# Reading an antibody interface with a Rop-like protein

The target is a Rop-like family nitrogen fixation protein from Hyphomicrobiales.

Target sequence: MATNDDVTRKEQAFSAAARRFPLAELAIRRLMGRSEDFCDLCADLADAERALAGVPDKTVAHWEERKREWQELIDHIVSEVAEALAKSEGRGPGSTG

Starting antibody Fv: VH: QVQLVQSGAEVKKPGASVKVSCKASGYRFTHYGIHWVRQAPGQGLEWMGYIPPFNGDTKYAQNFQDRVTMTRDTSISTAYMELSRLRSDDTAVYYCARVLAPHEFGELGYWGQGTTVTVSS VL: DIVMSQSPSSLSASVGDRVTITCKSSQSLAPDYDGKISLAWYQQKPGKSPKLLIYWASSRASGVPDRFSGSGSGTDFTLTISSLQPEDFATYYCQQSDNLVTFGQGTKLEIK

Predicted complex (target, then binder):
């Protein structure tokens, strides 16, 4: 059985993905239910967004570089989530075959 | 489970180069940076540099800047550290280490088993 | 470069003792927006890779026993082992990551 920490981590991962893809909540739930790799992907998104949210505007030049690199990492992870959801939809009822 | 598995021990002559590999598994390789740290026999830990997850510049310790190159191959989830113009005081165990969370910089939560490099004439 | 100086270089203590290891940085380590300070502590046993004990000066890494605690700010930091156990025989390193990365020279802890 999953521990309380495991349940909390999966809900945080879900929330992060759902914030980015609010119309895909059911698809996110289903894919997380059958793919541990997708759960890990969403968890990485949650961790990256949490770290970025509070970066201060104190030390100008190197903080701006780190902030840009951090935002680019988040965008990369979001694109990976989008790709995973698209593949799961391509396996859905409308596929030819 | 996160694993970092390094290449085997090396014996080199002064003036040669060594390239140590660090194969990652159990996580998405492009989400986490990798550090390289060495330890000479009986000595402390010495930071060598950092390779970012996928986008960003490598960072090197000043005293290795002109001799070290850190690269990665994302298709096989492997990081590399190459040290050139080897001297006998480069004899050490070389470690790769992964940061705790995506794009965190200095919290080294996971370590490879180490690669012994011996430089002798 | 930020120099990290540990004290003492070595010490001996008995099982059950409270042990304190200090680490001093040559420059103040500035906290981030949450007050987090880029200061970590590692344990290393002979022939083994280092193991992260403490990060952000005071946060315990997963699986690290409650007897390990970290504290400090500015230039002065401490690692405390509240009740020393036989398995705590090791070398301990502090590490800053506020400007690149540097390690302290290490503190070797021997059990009497």
């Amino acid at each position: 059985m999953a521990t309380n920490d495991d349940v909390t981590r999966k809900e945080q991962a879900f929330s992060a993905a759902a914030r980015r893809f609010p119309l895909a909540e059911l698809a996110i739930r289903r894919l997380m239910g059958r793919s541990e790799d997708f759960c890990d992907l969403c968890a990485d998104l949650a961790d990256a967004e949490r770290a970025l949210a509070g970066v201060p505007d104190k030390t100008v030049a190197h903080w701006e570089e780190r902030k840009r690199e951090w935002q680019e990492l988040i965008d990369h992870i979001v694109s990976e989530v989008a790709e995973a959801l698209a593949k799961s939809e391509g396996r859905g009822p409308g596929s030819t075959g | 489970q996160v694993q970092l598995v390094q290449s085997g021990a090396e014996v080199k002559k002064p003036g040669a180069s060594v390239k140590v590999s660090c194969k990652a598994s159990g996580y998405r390789f492009t989400h986490y940076g990798i550090h390289w740290v060495r330890q000479a026999p009986g000595q402390g830990l010495e930071w060598m540099g950092y390779i970012p997850p996928f986008n960003g510049d490598t960072k090197y310790a000043q005293n290795f800047q002109d001799r070290v190159t850190m690269t990665r191959d994302t298709s096989i989830s492997t990081a590399y550290m190459e040290l050139s113009r080897l001297r006998s005081d480069d004899t050490a165990v070389y470690y790769c280490a992964r940061v705790l969370a995506p794009h965190e910089f200095g919290e080294l939560g996971y370590w490879g088993q180490g690669t012994t490099v011996t430089v002798s004439s | 470069d930020i120099v990290m100086s540990q004290s003492p270089s070595s010490l001996s203590a008995s099982v059950g003792d409270r042990v304190t290891i200090t680490c001093k940085s040559s420059q103040s380590l500035a906290p981030d927006y949450d007050g987090k300070i880029s200061l970590a502590w590692y344990q290393q046993k002979p022939g083994k890779s280092p193991k992260l004990l403490i990060y952000w000066a005071s946060s315990r890494a997963s699986g690290v026993p409650d007897r390990f605690s970290g504290s400090g700010s500015g230039t002065d930091f401490t690692l405390t082992i509240s009740s020393l156990q036989p398995e705590d025989f090791a070398t301990y390193y502090c590490q800053q990551s506020d400007n690149l990365v540097t390690f302290g020279q290490g503190t070797k802890l021997e059990i009497k």

The target's site is mostly helical, mixing acidic residues (including D37, D44, E69 and E80) with hydrophobic ones (W63, W70, L73 and I77), beside a loop carrying V55 and P56.

None of these antibodies has been made or assayed; their structures and binding effects are all predictions. Binder residues are marked VH or VL, and numbering is sequential along each chain.

## VH H31N + VH E104S

Q: How does predicted affinity change with VH H31N + VH E104S?

A: It falls sharply, and the start remains the current lead. VH H31, in CDR-H1, hydrogen-bonds to target D44 and E80, whereas VH E104, in CDR-H3, has no stable contact. The histidine is the likelier loss, but the variant cannot be placed reliably on the target.

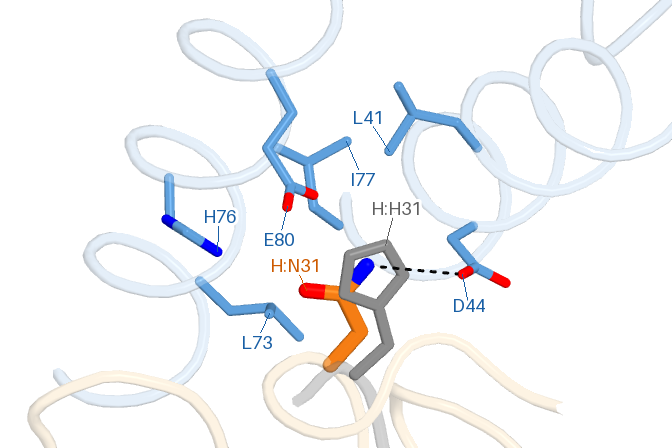
VH H31N near target D44, I77 and E80, with the old side chain gray, the new one orange and target residues blue. Only one of the repeated predictions is pictured each time, with dashes for its possible hydrogen bonds; the text counts only contacts that most of the models share.

## VH H31Y + VH H103M

Q: Does VH H31Y + VH H103M help or hurt?

A: It hurts predicted binding badly. Tyrosine may be too large for the histidine's place by target D44 and E80, while methionine replaces a CDR-H3 ring resting on target W70. The modelled pose is too uncertain to show what either new residue does.

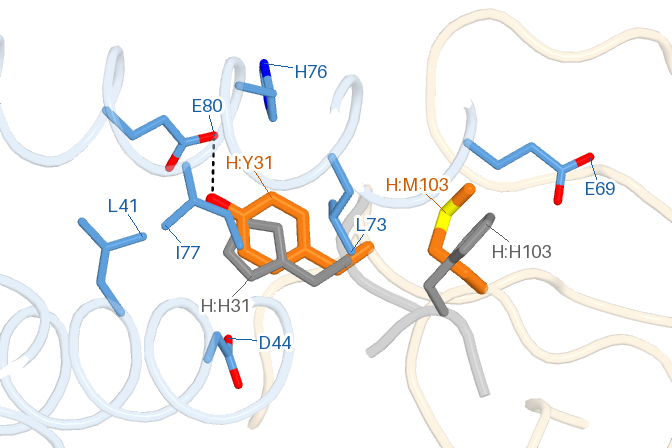
VH H31Y + VH H103M, with target D44, E69, L73 and E80.

## VH H103S + VL A30P

Q: Would VH H103S + VL A30P bind less well than the current lead?

A: No, it is predicted to bind far better, and both mutations carry forward. VH S103 lies against target D47, whereas the histidine meets W70. The VH P102 backbone gains a hydrogen bond to target W70, and VH P53 reaches target L73, suggesting that the smaller residue lets the loops settle.

VL position 30, in CDR-L1, has no consistent contact before or after. Proline might still contribute by shaping that loop, where VL Y33 gains a backbone hydrogen bond to target G54.

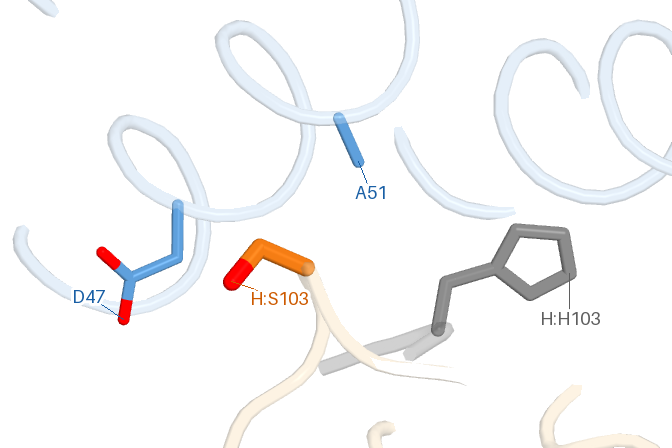
VH H103S near target D47 and A51, with the old binder overlaid on the new pose.

## VH H31N + VL N99Y

Q: What happens to predicted affinity with VH H31N + VL N99Y?

A: It drops steeply. VH N31 keeps the hydrogen bond to target D44 but loses the one to E80, perhaps because asparagine is too short to span both. In CDR-L3, VL position 99 touches target H62 either way.

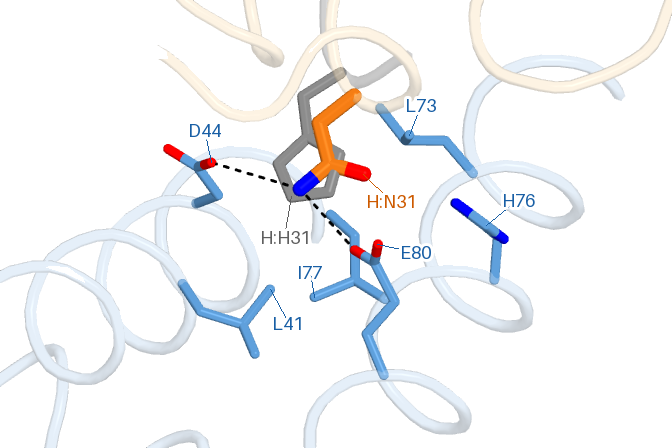
VH H31N among target D44, L73, I77 and E80.

## VL D32Y + VL Y33F

Q: Does VL D32Y + VL Y33F help or hurt?

A: Neither, by prediction, so the current lead stays. VL Y32 adds contact with target W70 and a hydrogen bond to R66. VL F33 still covers target G54, V55 and P56, but lacks the hydroxyl that bonds to the target D57 backbone. These changes may cancel, or each may matter little.

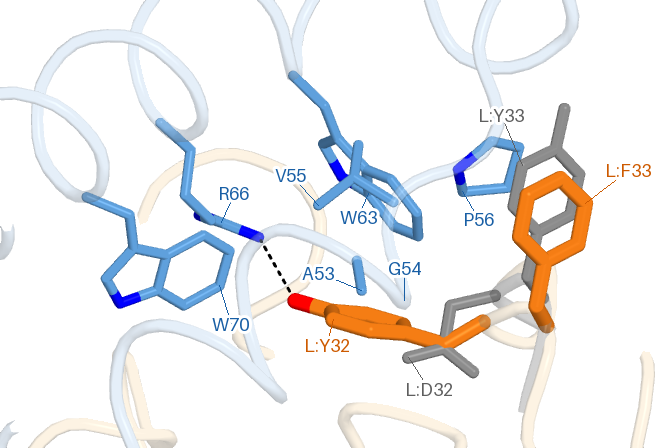
VL D32Y + VL Y33F, with target G54, P56, W63, R66 and W70.

## VH H31N + VL N99D

Q: Would VH H31N + VL N99D bind less well than the current lead?

A: Yes, far less well in the model. VL D99 preserves the contact with target H62, while VH N31 again misses target E80. Similar losses alongside two very different VL substitutions point toward the shared VH mutation.

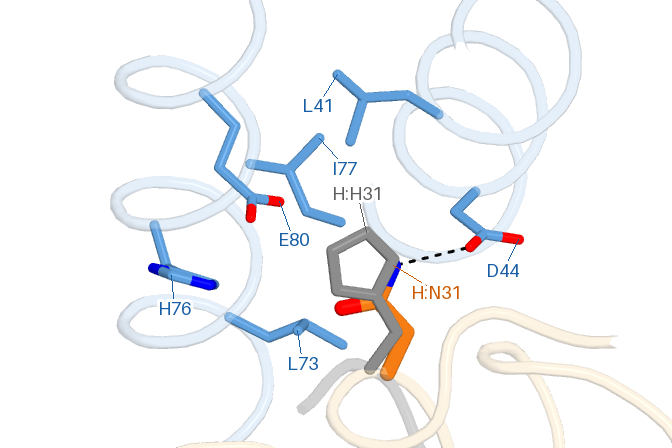
VH H31N beside target D44, I77 and E80.

## VH F105R + VL Y33I

Q: How does predicted affinity respond to VH F105R + VL Y33I?

A: It holds steady, and neither mutation is kept. Like the phenylalanine, VH R105 in CDR-H3 rests against target R66, so repulsion may offset its new salt bridge to target E69. VL I33 loses the bond to target D57 but keeps the backbone bond to target G54, which needs no aromatic ring.

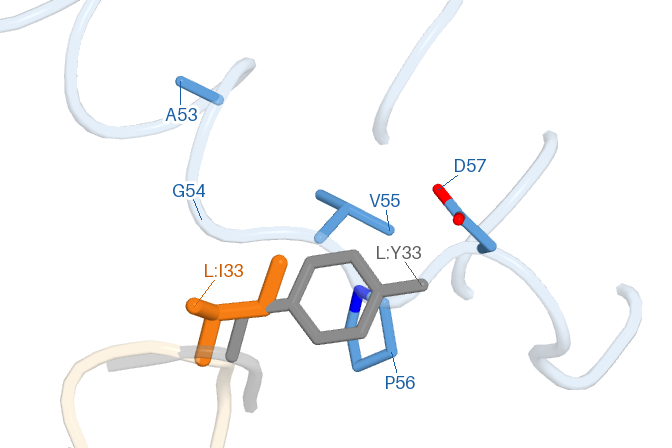
VL Y33I alongside target residues A53 to D57.

## VH H31N + VL D32R

Q: Does VH H31N + VL D32R help or hurt?

A: It hurts computed binding greatly. The bond from VH position 31 to target E80 disappears. VL D32 sits against target G54 and W63, but arginine only grazes G54 and P56, and nearby hydrogen bonds to target D57 and R66 also go. Both mutations could contribute.

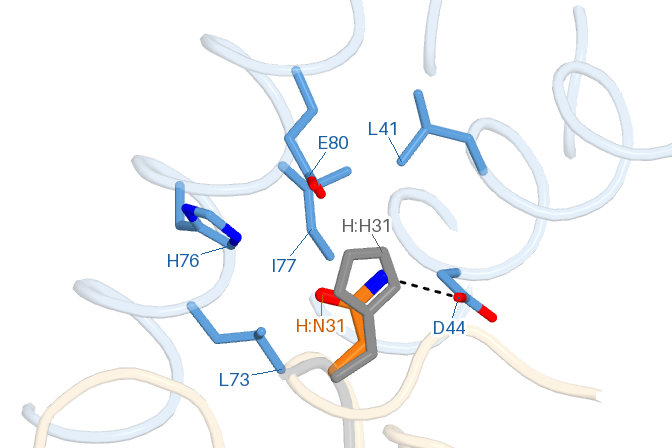
VH H31N with target L41, D44, L73 and E80.

## VH R28T + VH F105P

Q: Would VH R28T + VH F105P bind less well than the current lead?

A: Yes, its expected binding is much weaker. VH R28, in CDR-H1, forms salt bridges with target D37 and E80 and leans on L41. Short, neutral threonine merely brushes target D44, and VH T30 loses its bond to target H76.

The missing charge is a plausible cause. However, VH P105, though touching target R66 and W70, may also distort CDR-H3, where VH P102 loses its backbone bond to target W70.

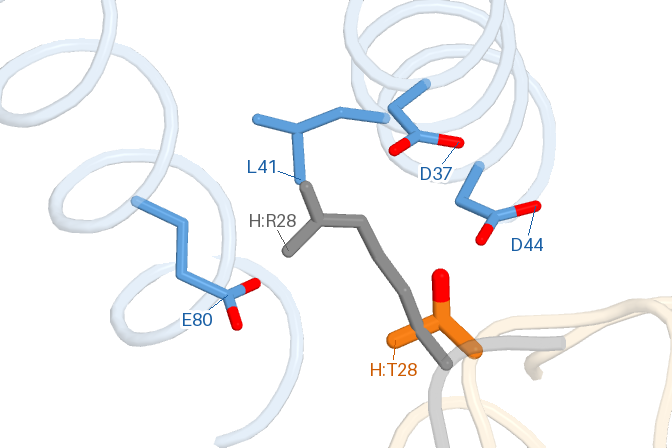
VH R28T with target D37, L41, D44 and E80.

## VL P31F + VL D32W

Q: What does VL P31F + VL D32W do to predicted affinity?

A: It barely changes, leaving the current lead in place. VL position 31 only skims target P56 with either residue. VL W32 adds target V55 and W70 to the existing G54 and W63 contacts, but that broader packing brings no evident benefit.

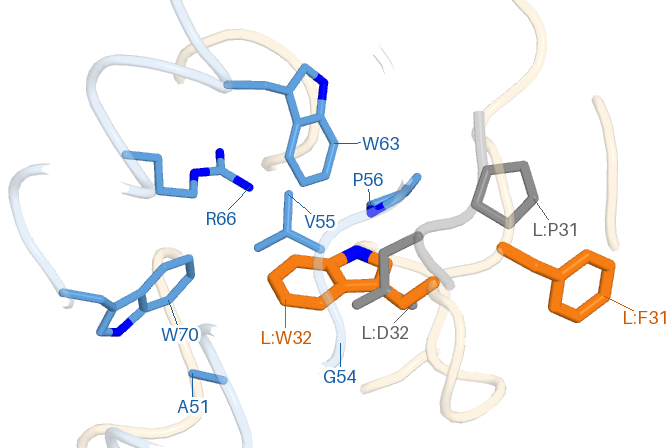
VL P31F + VL D32W near target V55, P56, W63 and W70.

## VH D57L + VL D98G

Q: Does VH D57L + VL D98G help or hurt?

A: It hurts modelled binding. VH L57 removes a CDR-H2 negative charge near target E65 but makes hardly any contact. In CDR-L3, VL D98 hydrogen-bonds to target W63 and, through its backbone, to target H62 and R66. Glycine holds none of these, perhaps because it loosens the loop, which could outweigh any relief of repulsion.

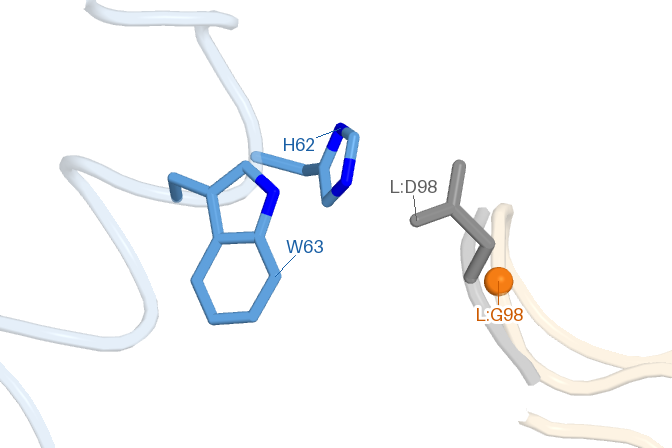
VL D98G beside target H62 and W63.

## VH P52Q + VL Y33T

Q: Would VH P52Q + VL Y33T bind less well than the current lead?

A: No, it is predicted to bind better and becomes the current lead. VL T33 gives up contact with target V55 and D57, but keeps the backbone bond to target G54 and adds another through its short hydroxyl side chain.

In CDR-H2, VH Q52 trades packing against target E69 for a glancing contact with L73, which VH F54 now meets in place of VH P53. Either loop could account for the gain.

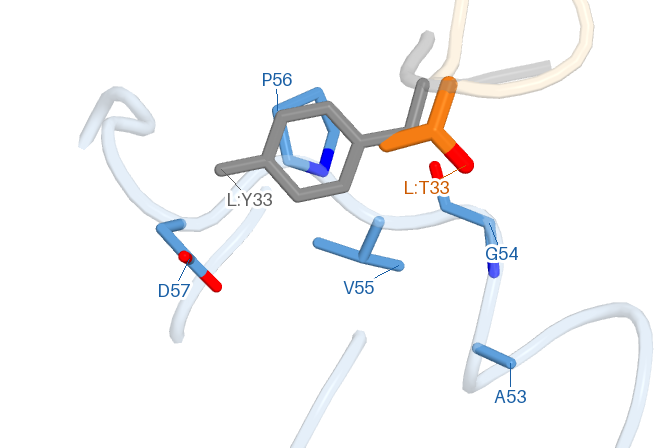
VL Y33T with target G54, V55, P56 and D57.

## VH E104A + VH F105L

Q: How does predicted affinity change with VH E104A + VH F105L?

A: It rises, and both mutations join the current lead. VH E104 places a negative charge beside target E69; alanine keeps the contact without the charge. Target E69 also exchanges a salt bridge with VH K59 for a hydrogen bond with VH Y50. VH L105 maintains packing against target R66. Reduced repulsion is a reasonable explanation, though leucine's share is unknown.

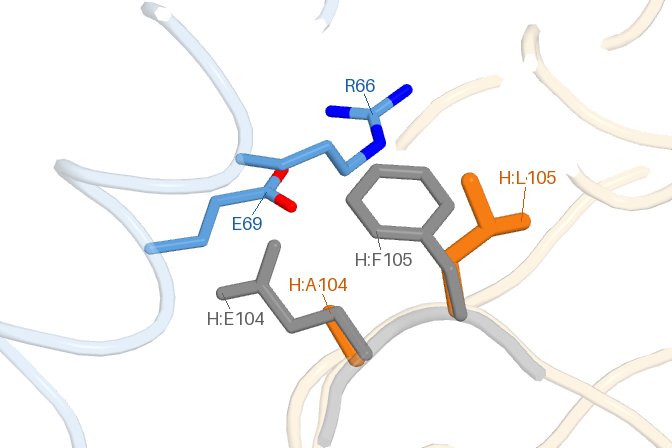
VH E104A + VH F105L beside target R66 and E69.

## VH H31N + VL P30V

Q: Does VH H31N + VL P30V help or hurt?

A: It hurts predicted binding. VL P30 now touches target W63, and valine does too, although VL T33 loses contact with target P56. VH N31 bonds to target D44 but not E80, again suggesting that reaching both acids matters.

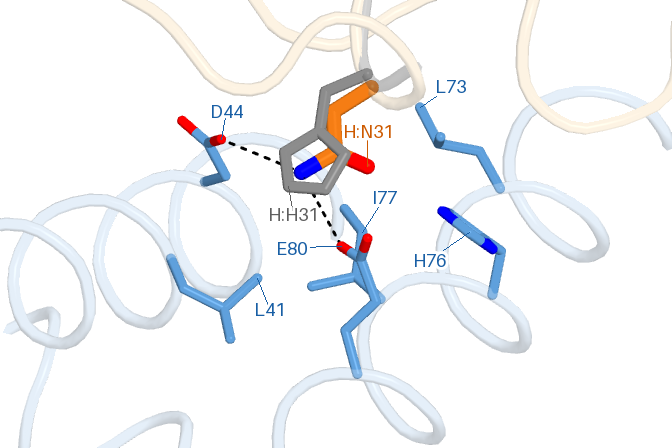
VH H31N near target D44, H76, I77 and E80.

## VH Y32R + VH P102N

Q: Would VH Y32R + VH P102N bind less well than the current lead?

A: Yes, less well by prediction, so neither is kept. In CDR-H1, VH R32 replaces a hydrogen bond to target D44 with salt bridges to D44 and D47. VH N102, however, loses proline's packing against those acids and its backbone bond to target W70. Giving up a rigid CDR-H3 residue may cost more than the charge pairing returns.

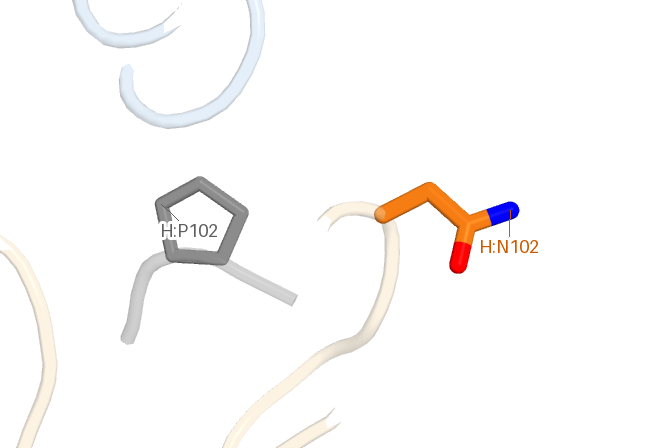
VH P102N, with the old binder overlaid on the new pose and no target residue near enough to draw.

## What this target wants from a binder

The best design overall carries VH P52Q + H103S + E104A + F105L and VL A30P + Y33T, and is predicted to bind far better than the start.

Final sequence: VH: QVQLVQSGAEVKKPGASVKVSCKASGYRFTHYGIHWVRQAPGQGLEWMGYIQPFNGDTKYAQNFQDRVTMTRDTSISTAYMELSRLRSDDTAVYYCARVLAPSALGELGYWGQGTTVTVSS VL: DIVMSQSPSSLSASVGDRVTITCKSSQSLPPDTDGKISLAWYQQKPGKSPKLLIYWASSRASGVPDRFSGSGSGTDFTLTISSLQPEDFATYYCQQSDNLVTFGQGTKLEIK

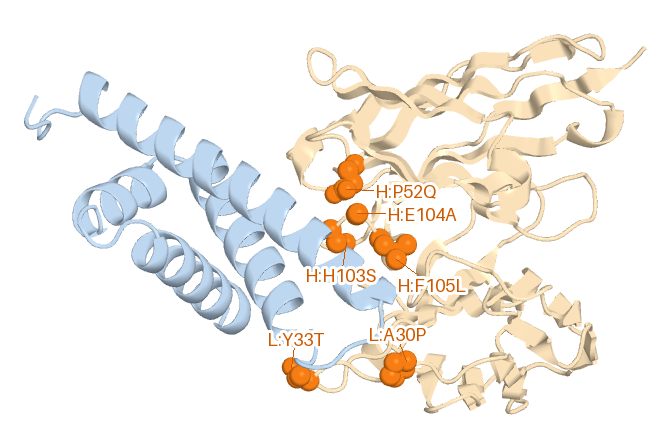
The final complex, with the target pale blue, the binder pale orange and side chains that differ from the start as orange spheres.

Because the mutations come in pairs, single-position preferences are inferences. The predictions favor a long, positive arginine at VH 28 for target D37 and E80, and histidine at VH 31 to span target D44 and E80. In CDR-H3 they favor proline at VH 102, small neutral residues at VH 103 and 104, and leucine at VH 105, facing target W70, E69 and R66.

They also favor aspartate at VL 98 by target H62 and W63, and proline at VL 30. VL 33 accepts several side chains while its backbone holds target G54, with threonine offering an extra hydrogen bond.

The models argue against replacing VH R28, H31 or P102, placing an acid at VH 104, or putting glycine at VL 98. Extra aromatic bulk at VL 31 and 32 brings no predicted advantage.